The target was a DUF86 domain-containing protein from Bacillota.

Target sequence: MKEHERNARILSSIISYCEQIDTTVRHFGKEYKIFLNNPIYRNAVSLCILQIGEQVGHLSDNFKLLHKEIPWRDIKLMRNIVAHRYGTVDHSITWDVVENDIPALEAFCRNILKKES

Starting antibody Fv, numbered sequentially along VH and along VL: VH: QVQLVQSGAEVKKPGSSVKVSCKASGGKLDFHGFSWVRQAPGQGLEWMGGIRISRGTTNYAQKFQGRVTITADESTSTAYMELSSLRSEDTAVYYCARVNPITNAAFFWGQGTLVTVSS VL: DIVMTQSPDSLAVSLGERATINCKSSQSLYSPQGVNDSLAWYQQKPGQPPKLLIYWGTVLNSGVPDRFSGSGSGTDFTLTISSLQAEDVAVYYCQQNADSIDTFGQGTKVEIK

Computed backbone of the complex, before any changes:
């Protein structure tokens, strides 16, 4: 599979996980208090964030250089926000990512795919 | 959820320095950036500089180069702006803003800090 | 530095009518990869910090009423309020964030006629 086609599949996968976060938020409720008090809700969102970080790690170096305005390293490292290495996660940080960063990342990925279609 | 709280108003003499703090609650500094923007009475917004902690970069508007220092303390989630060699025309409200790393736009703003420079 | 020039400096519009604000940059704000223009619009009411309305020239920020829209690309951008409300009386700023140094336009004051 050509590099361009592989990157497009990765972008589509990132979009799919962003959509799953949005679906999860609509299902449980768009309020931090609900998110804070529901571990099923938090686990669903956290899995999607982990997968987004994994997918970003598979994007080619050439693609990342062409789009260096996007903080690819920081997006990949978002998965550390939800990692339970010592049993503590600051859920306010996860919620901030859900509200403010996921929509922007989704829009960027869609714009790339739209331009190339 | 995300809230930026700035330090209180200050009155300064010409030639002195001021350091304004901006504490972010509900967020982590290492992913997002901060900008400092001032507004003199009756005037428009003026970008002073910004910091991107994850990139290790700090940038200043040419007008303030050499007089402004922008720093951040990740352990306290606090950004700082220090302006030296103050003049009366530095009298302004100083805003901090949290910058989204993907769009580079300022999604959250502090309440502003009035700095008055008078002899 | 990239210079941002807004027009008009002030604008008086009747309630329910359309308000149009223009912003011009001294250099193209368009990403060479064609995904966005590095242009944001802010609203500032007296005694308040600015509020982000639009990013990437055209994308409406969450919670902003859909009567606000952004258009244009490259060097010429427009903020439109389709039906002016009383709460829209404010100063509006464009901002470029295309390079490491950001700059604001001088602002446009919108008033009710």
């Amino acid at each position: 599979m050509k590099e361009h086609e592989r990157n497009a599949r990765i972008l589509s996968s990132i979009i799919s996980y962003c959509e799953q976060i949005d679906t999860t938020v609509r299902h449980f409720g768009k309020e931090y208090k609900i998110f804070l008090n529901n571990p099923i809700y938090r686990n669903a969102v956290s899995l999607c964030i982990l997968q987004i970080g994994e997918q970003v790690g598979h994007l080619s170096d050439n693609f990342k250089l062409l789009h260096k305005e996007i903080p690819w390293r920081d997006i990949k490292l978002m998965r550390n926000i939800v990692a339970h290495r010592y049993g503590t996660v600051d859920h306010s940080i996860t919620w901030d990512v859900v509200e403010n960063d996921i929509p922007a990342l989704e829009a960027f990925c869609r714009n790339i795919l739209k331009k190339e279609s | 959820q995300v809230q930026l709280v700035q330090s209180g108003a200050e009155v300064k003499k010409p030639g002195s320095s001021v350091k304004v703090s901006c504490k972010a609650s509900g967020g982590k500094l290492d992913f997002h950036g901060f900008s400092w923007v001032r507004q003199a009475p009756g005037q428009g917004l003026e970008w002073m500089g910004g910091i991107r902690i994850s990139r290790g970069t700090t940038n200043y508007a040419q007008k303030f180069q050499g007089r402004v220092t922008i720093t951040a303390d990740e352990s306290t989630s606090t950004a700082y702006m220090e302006l030296s060699s103050l003049r009366s025309e530095d009298t302004a409200v100083y805003y901090c803003a949290r910058v989204n790393p993907i769009t580079n736009a300022a999604f959250f703003w502090g309440q502003g800090t009035l700095v008055t420079v008078s002899s | 530095d990239i210079v941002m020039t807004q027009s008009p400096d002030s604008l008086a519009v009747s309630l329910g009518e359309r308000a149009t604000i223009n912003c011009k940059s001294s250099q193209s704000l368009y990403s060479p990869q064609g995904v966005n223009d590095s242009l944001a619009w802010y609203q500032q009411k007296p005694g308040q910090p600015p509020k982000l309305l639009i990013y990437w020239g055209t994308v409406l920020n969450s919670g902003v009423p859909d009567r606000f829209s952004g258009s244009g690309s490259g060097t010429d951008f427009t903020l439109t309020i389709s039906s002016l409300q009383a709460e829209d009386v404010a100063v509006y700023y464009c901002q470029q964030n295309a390079d490491s140094i950001d700059t604001f336009g001088q602002g446009t004051k919108v008033e009710i006629k």

Every structure and effect described here was predicted by computation, and none rests on a binding measurement.

The first mutant, VH Pro101Ile, was classified as strongly affinity-reducing in the prediction. The original proline, in CDR-H3, only grazed target Pro71 and Asp101, yet with isoleucine the antibody could no longer be placed reliably on the target. Such light contacts did not explain the loss. Proline restricts the backbone, so it may have held the loop in shape for its neighbours. The starting design remained the current lead.

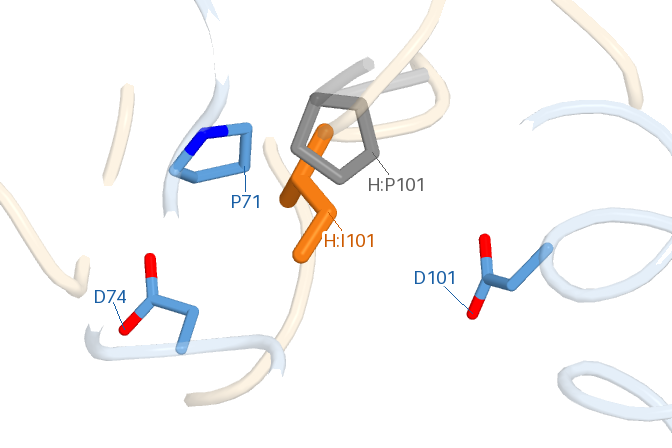
VH Pro101Ile is shown with target Pro71, Asp74 and Asp101, with the old side chain in gray, the new one in orange and target residues in blue. Each close-up shows one of several predicted models, with close polar atoms joined by dashes; a bond that most other predictions lack is treated as absent in the text.

The VH Lys28Ser mutant looked like a step backward in predicted binding. Lys28, in CDR-H1, rested against target Ile93, whereas serine only brushed Ile93 and Asp96. Serine was probably too short to cover the hydrophobic isoleucine as the lysine side chain had. Lysine was kept.

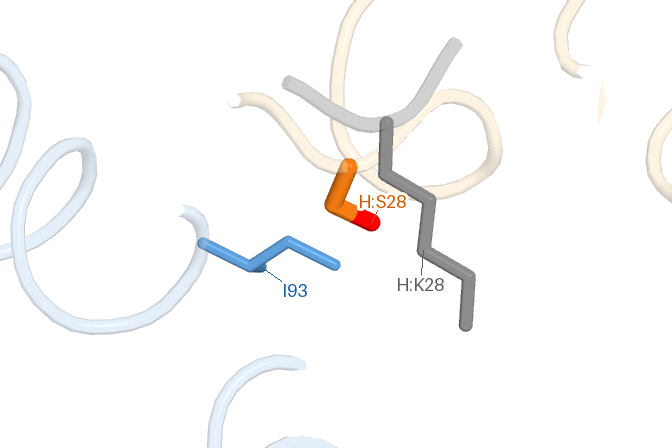
VH Lys28Ser is shown with target Ile93.

The VH Ile102Tyr variant was expected to bind much more weakly than the current lead. Ile102, in CDR-H3, nestled among target Pro71, Ile75, Asp101, Ala104 and Leu105, a largely nonpolar site well suited to a branched aliphatic side chain. The tyrosine mutant gave no dependable model of the complex, which suggested that the site had no room for a long, rigid ring with a polar tip. Isoleucine stayed.

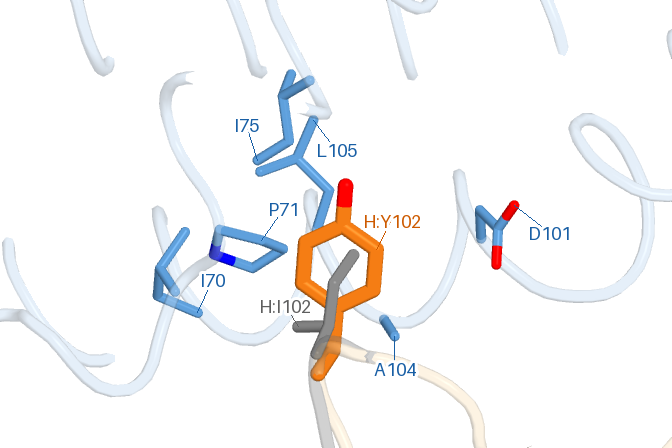
VH Ile102Tyr is shown with target Ile70, Pro71, Ile75, Asp101, Ala104 and Leu105.

Against the current lead, VL Trp56Tyr was predicted to bind about equally well. The CDR-L2 tryptophan lay across Ala104, Ala107 and Phe108 on a target helix, and the smaller tyrosine retained only the contact with Phe108. An aromatic ring against that phenylalanine may have supplied most of what this position contributed. With no gain, the substitution was not adopted.

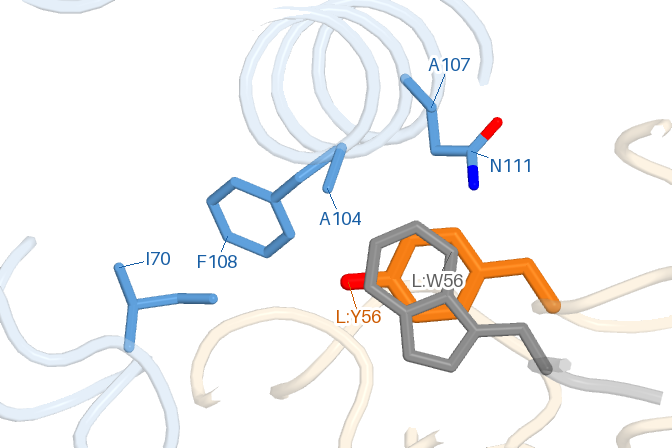
VL Trp56Tyr is shown with target Ile70, Ala104, Ala107, Phe108 and Asn111.

VH Asn100Lys was classified as a strongly affinity-reducing mutant by the modelling. This CDR-H3 asparagine hydrogen-bonded to target Asp101 and to the backbone of the target's own Asn100. With lysine, the binding mode became uncertain. A positive charge near an aspartate might seem attractive, but the long side chain probably could not reproduce the close hydrogen bonds of a short amide. The current lead was unchanged.

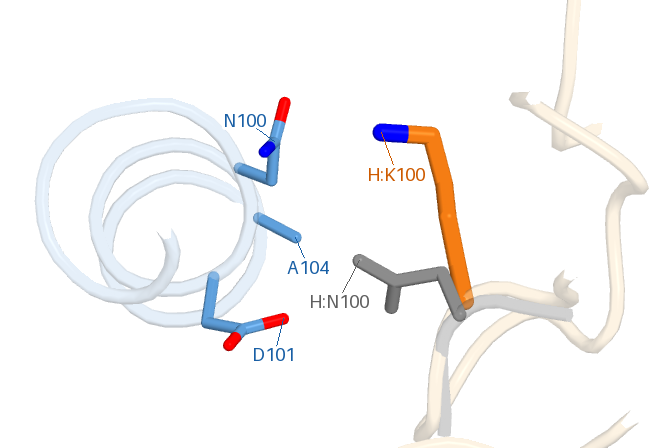
VH Asn100Lys, laid onto the earlier design's pose, is shown with target Asn100, Asp101 and Ala104.

VH Gly26Trp came out as a setback for predicted binding. The CDR-H1 glycine sat at the very edge of contact with target Ser92, Ile93 and Asp96, and no trustworthy placement was found for the tryptophan mutant. The large ring may have crowded the target, or the loop may have needed a backbone conformation that glycine adopts more easily. Glycine was retained.

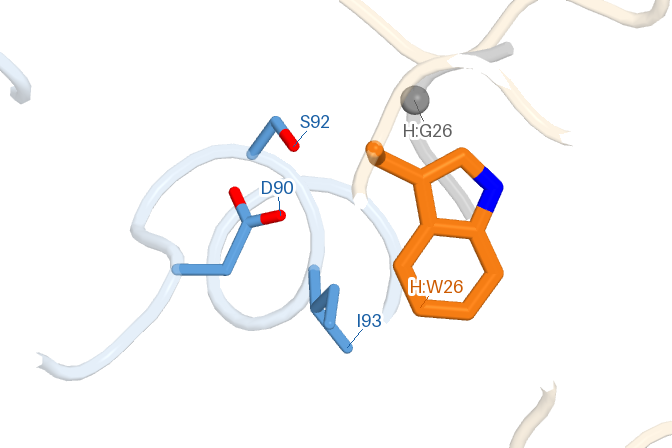
VH Gly26Trp is shown with target Asp90, Ser92 and Ile93.

The VH Phe31Arg variant was expected to bind more tightly than the current lead. In CDR-H1, phenylalanine had leaned on target Asp74, Met78 and Asp101, placing a nonpolar ring beside acidic groups. Arginine instead formed a salt bridge with Asp101 and packed against target Ile81, so its charged tip and long stem seemed a better match for this mixed surface. Elsewhere, VL Asn36 gained a hydrogen bond to target Asn111, and VL Tyr55 came to rest on target Ala104. This mutant became the current lead.

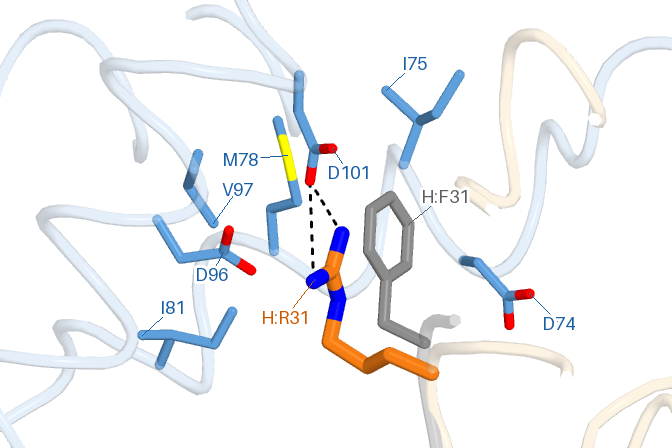
VH Phe31Arg is shown with target Asp74, Ile75, Met78, Ile81, Asp96, Val97 and Asp101.

Compared with that lead, VH Arg31Asn bound far worse in the model. Asparagine touched target Asp74 but had neither the salt bridge to Asp101 nor the packing on Ile81. Being short and neutral, it apparently offered neither the charge of arginine nor the broad surface of phenylalanine, and polarity alone was not enough. Arg31 was carried forward.

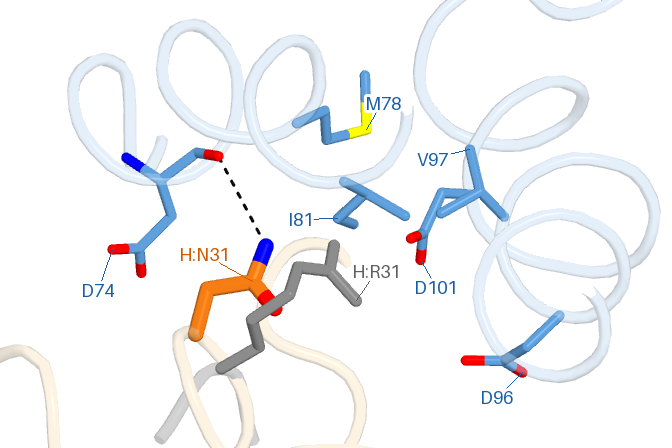
VH Arg31Asn is shown with target Asp74, Met78, Ile81, Asp96, Val97 and Asp101.

For the VH Lys28Asn mutant, the predicted classification was affinity-neutral. Unlike the earlier serine, asparagine preserved the packing on target Ile93. It also added a backbone hydrogen bond to target Asp96, while framework residue VH Val2 lost its contact with that aspartate, and the two changes may have cancelled. Position 28 thus appeared to need contact with Ile93 more than a positive charge. The current lead kept its lysine.

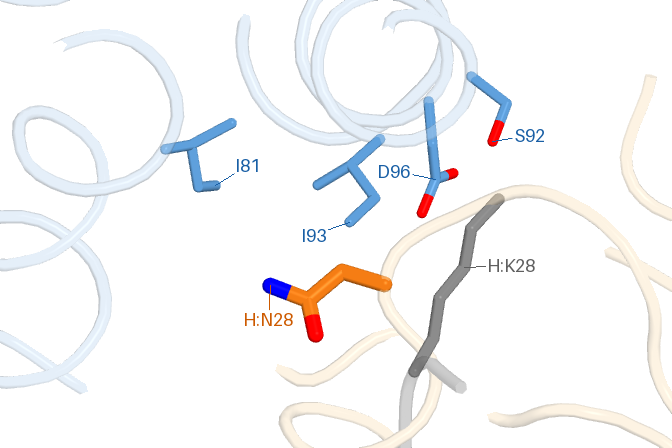
VH Lys28Asn is shown with target Ile81, Ser92, Ile93 and Asp96.

The double mutant combining VH Lys28Asn with VL Gly34Asp looked like an improvement in predicted binding. VH Asn28 again packed on target Ile93 and made its backbone hydrogen bond to Asp96. In CDR-L1, Gly34 had offered only a backbone hydrogen bond to target Lys115. Aspartate exchanged this for a hydrogen bond to His67, in a target loop, and packing against target Phe108.

Other contacts shifted too. VH Arg55 gained a salt bridge with target Glu69, VL Val35 a backbone hydrogen bond to target Asn111, and VL Tyr55 a hydrogen bond to the backbone of target Ala104, while VL Asn36 lost its bond to Asn111. Because Lys28Asn alone had been neutral, the benefit most likely came from Gly34Asp, though the pair could have cooperated. Both substitutions entered the current lead.

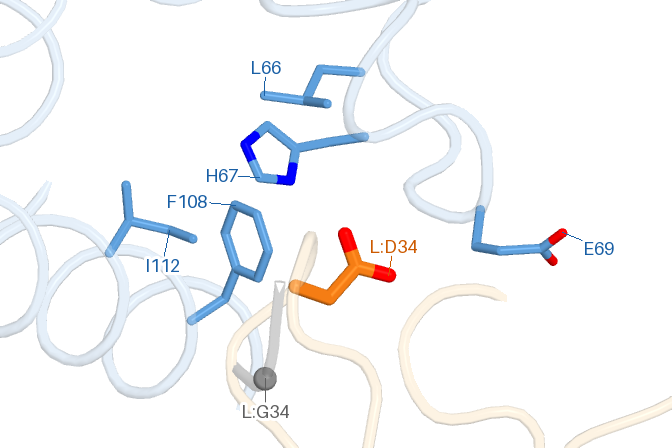
VL Gly34Asp, with the old binder laid onto the new pose, is shown with target Leu66, His67, Glu69, Phe108 and Ile112.

Much weaker binding than the current lead was expected of the VL Val59Thr variant. The CDR-L2 valine packed against target Ala107, whereas threonine made no lasting contact with the target. The two are similar in shape, so putting a hydroxyl in place of a methyl probably spoiled a small hydrophobic contact. VL Tyr55 also lost its packing and hydrogen bond at target Ala104, and VH Phe107 came away from target Asn100. VH Asn100 gained a hydrogen bond to the backbone of target Asn100 and VH Ile102 gained packing on target Leu105, but these evidently did not compensate. Valine stayed.

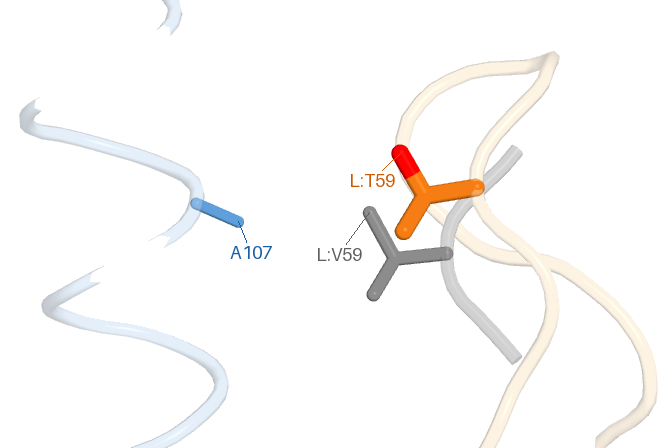
VL Val59Thr is shown with target Ala107.

Relative to the current lead, VH Arg98His together with VH Asn100Thr was predicted to bind far worse. In CDR-H3, Arg98 had formed a salt bridge with target Asp96, and Asn100 a hydrogen bond with target Asp101. The double mutant could not be positioned with confidence. Histidine is shorter than arginine and mostly uncharged, and threonine lacks the reach of the asparagine amide, so either could have broken a link to the acidic surface. Their effects could not be separated, and neither was kept.

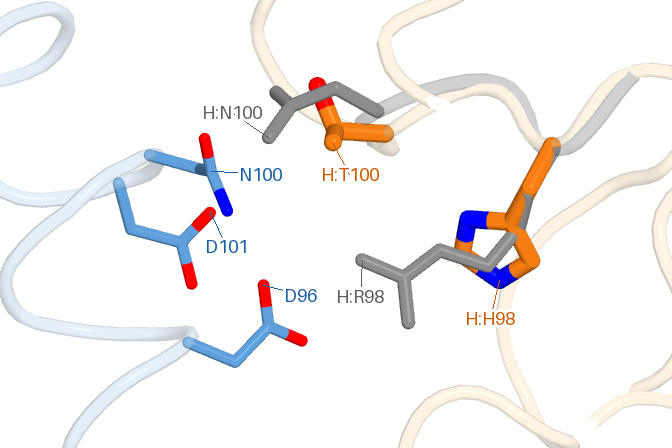
VH Asn100Thr and Arg98His, laid onto the earlier design's pose, are shown with target Asp96, Asn100 and Asp101.

The VH His32Arg mutant was computed to be affinity-enhancing. This CDR-H1 histidine had hydrogen-bonded to target Asp101 in the starting design, but in the current lead it merely skimmed target Asp96. Arginine formed a salt bridge with Asp101, and the neighbouring VH Arg31 gained one with target Asp74. The likely advantage was that each aspartate now had a positive partner of its own. The mutant took over as the current lead.

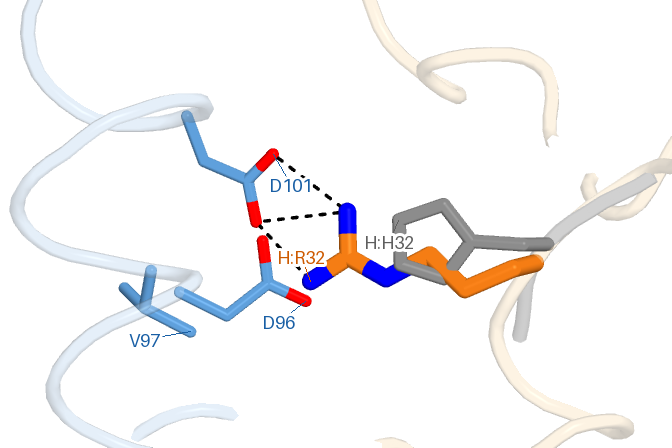
VH His32Arg is shown with target Asp96, Val97 and Asp101.

The reversion VL Asp34Gly looked like a large step backward in the model. The hydrogen bond to target His67 and the packing on target Phe108 gave way to glycine's backbone hydrogen bond with target Lys115. VL Pro32 and Val35 lost their backbone hydrogen bonds to target Lys115 and Asn111, respectively, and VH Phe107 lost contact with target Asn100, although VL Asn36 regained its bond to Asn111. This supported the idea that Asp34 drove the earlier gain, perhaps by steadying CDR-L1 as well as through its own contacts. Aspartate was retained.

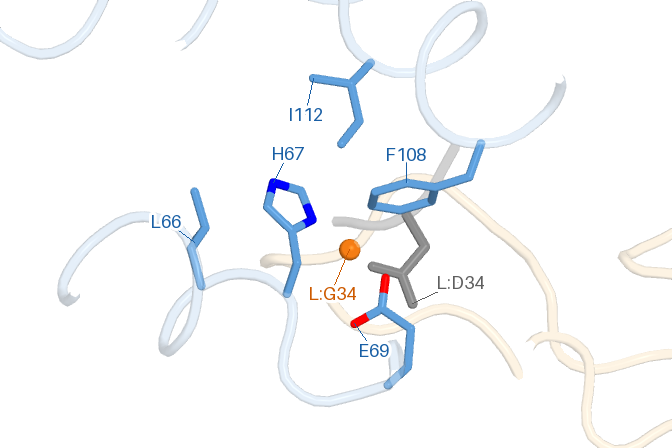
VL Asp34Gly is shown with target Leu66, His67, Glu69, Phe108 and Ile112.

The best design overall carried VH Lys28Asn, Phe31Arg and His32Arg together with VL Gly34Asp. It was predicted to bind far better than the starting antibody, and its interface was modelled with confidence.

Final sequence: VH: QVQLVQSGAEVKKPGSSVKVSCKASGGNLDRRGFSWVRQAPGQGLEWMGGIRISRGTTNYAQKFQGRVTITADESTSTAYMELSSLRSEDTAVYYCARVNPITNAAFFWGQGTLVTVSS VL: DIVMTQSPDSLAVSLGERATINCKSSQSLYSPQDVNDSLAWYQQKPGQPPKLLIYWGTVLNSGVPDRFSGSGSGTDFTLTISSLQAEDVAVYYCQQNADSIDTFGQGTKVEIK

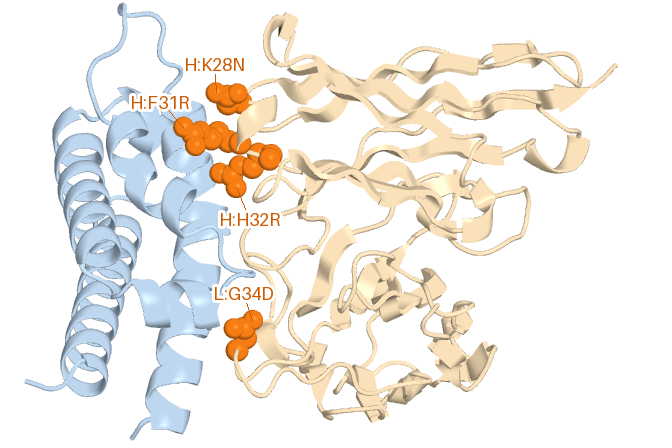
The whole final complex is shown with the target in pale blue, the binder in pale orange and the side chains that differ from the start as orange spheres.

Overall, the predictions favored long, positively charged side chains facing the target's aspartates: VH Arg31 at Asp74, Arg32 at Asp101 and Arg98 at Asp96. Beside them, the preferred residues were a short amide at VH 100 for hydrogen bonding to target Asn100 and Asp101, and an aliphatic isoleucine at VH 102 for the site around target Pro71, Ile75, Ala104 and Leu105. On VL, the models favored aspartate at 34 for target His67, nonpolar valine at 59 near target Ala107, and an aromatic ring at 56 against target Phe108, where tryptophan and tyrosine did about equally well. VH 28 accepted lysine or asparagine, both of which reached target Ile93.

The predictions argued against bulky rings at VH 26 and 102, replacing VH Pro101 with isoleucine, lysine at VH 100, and changing VH Arg98 and Asn100 together to histidine and threonine. They also disfavored serine at VH 28, asparagine at VH 31, glycine at VL 34 and a hydroxyl at VL 59.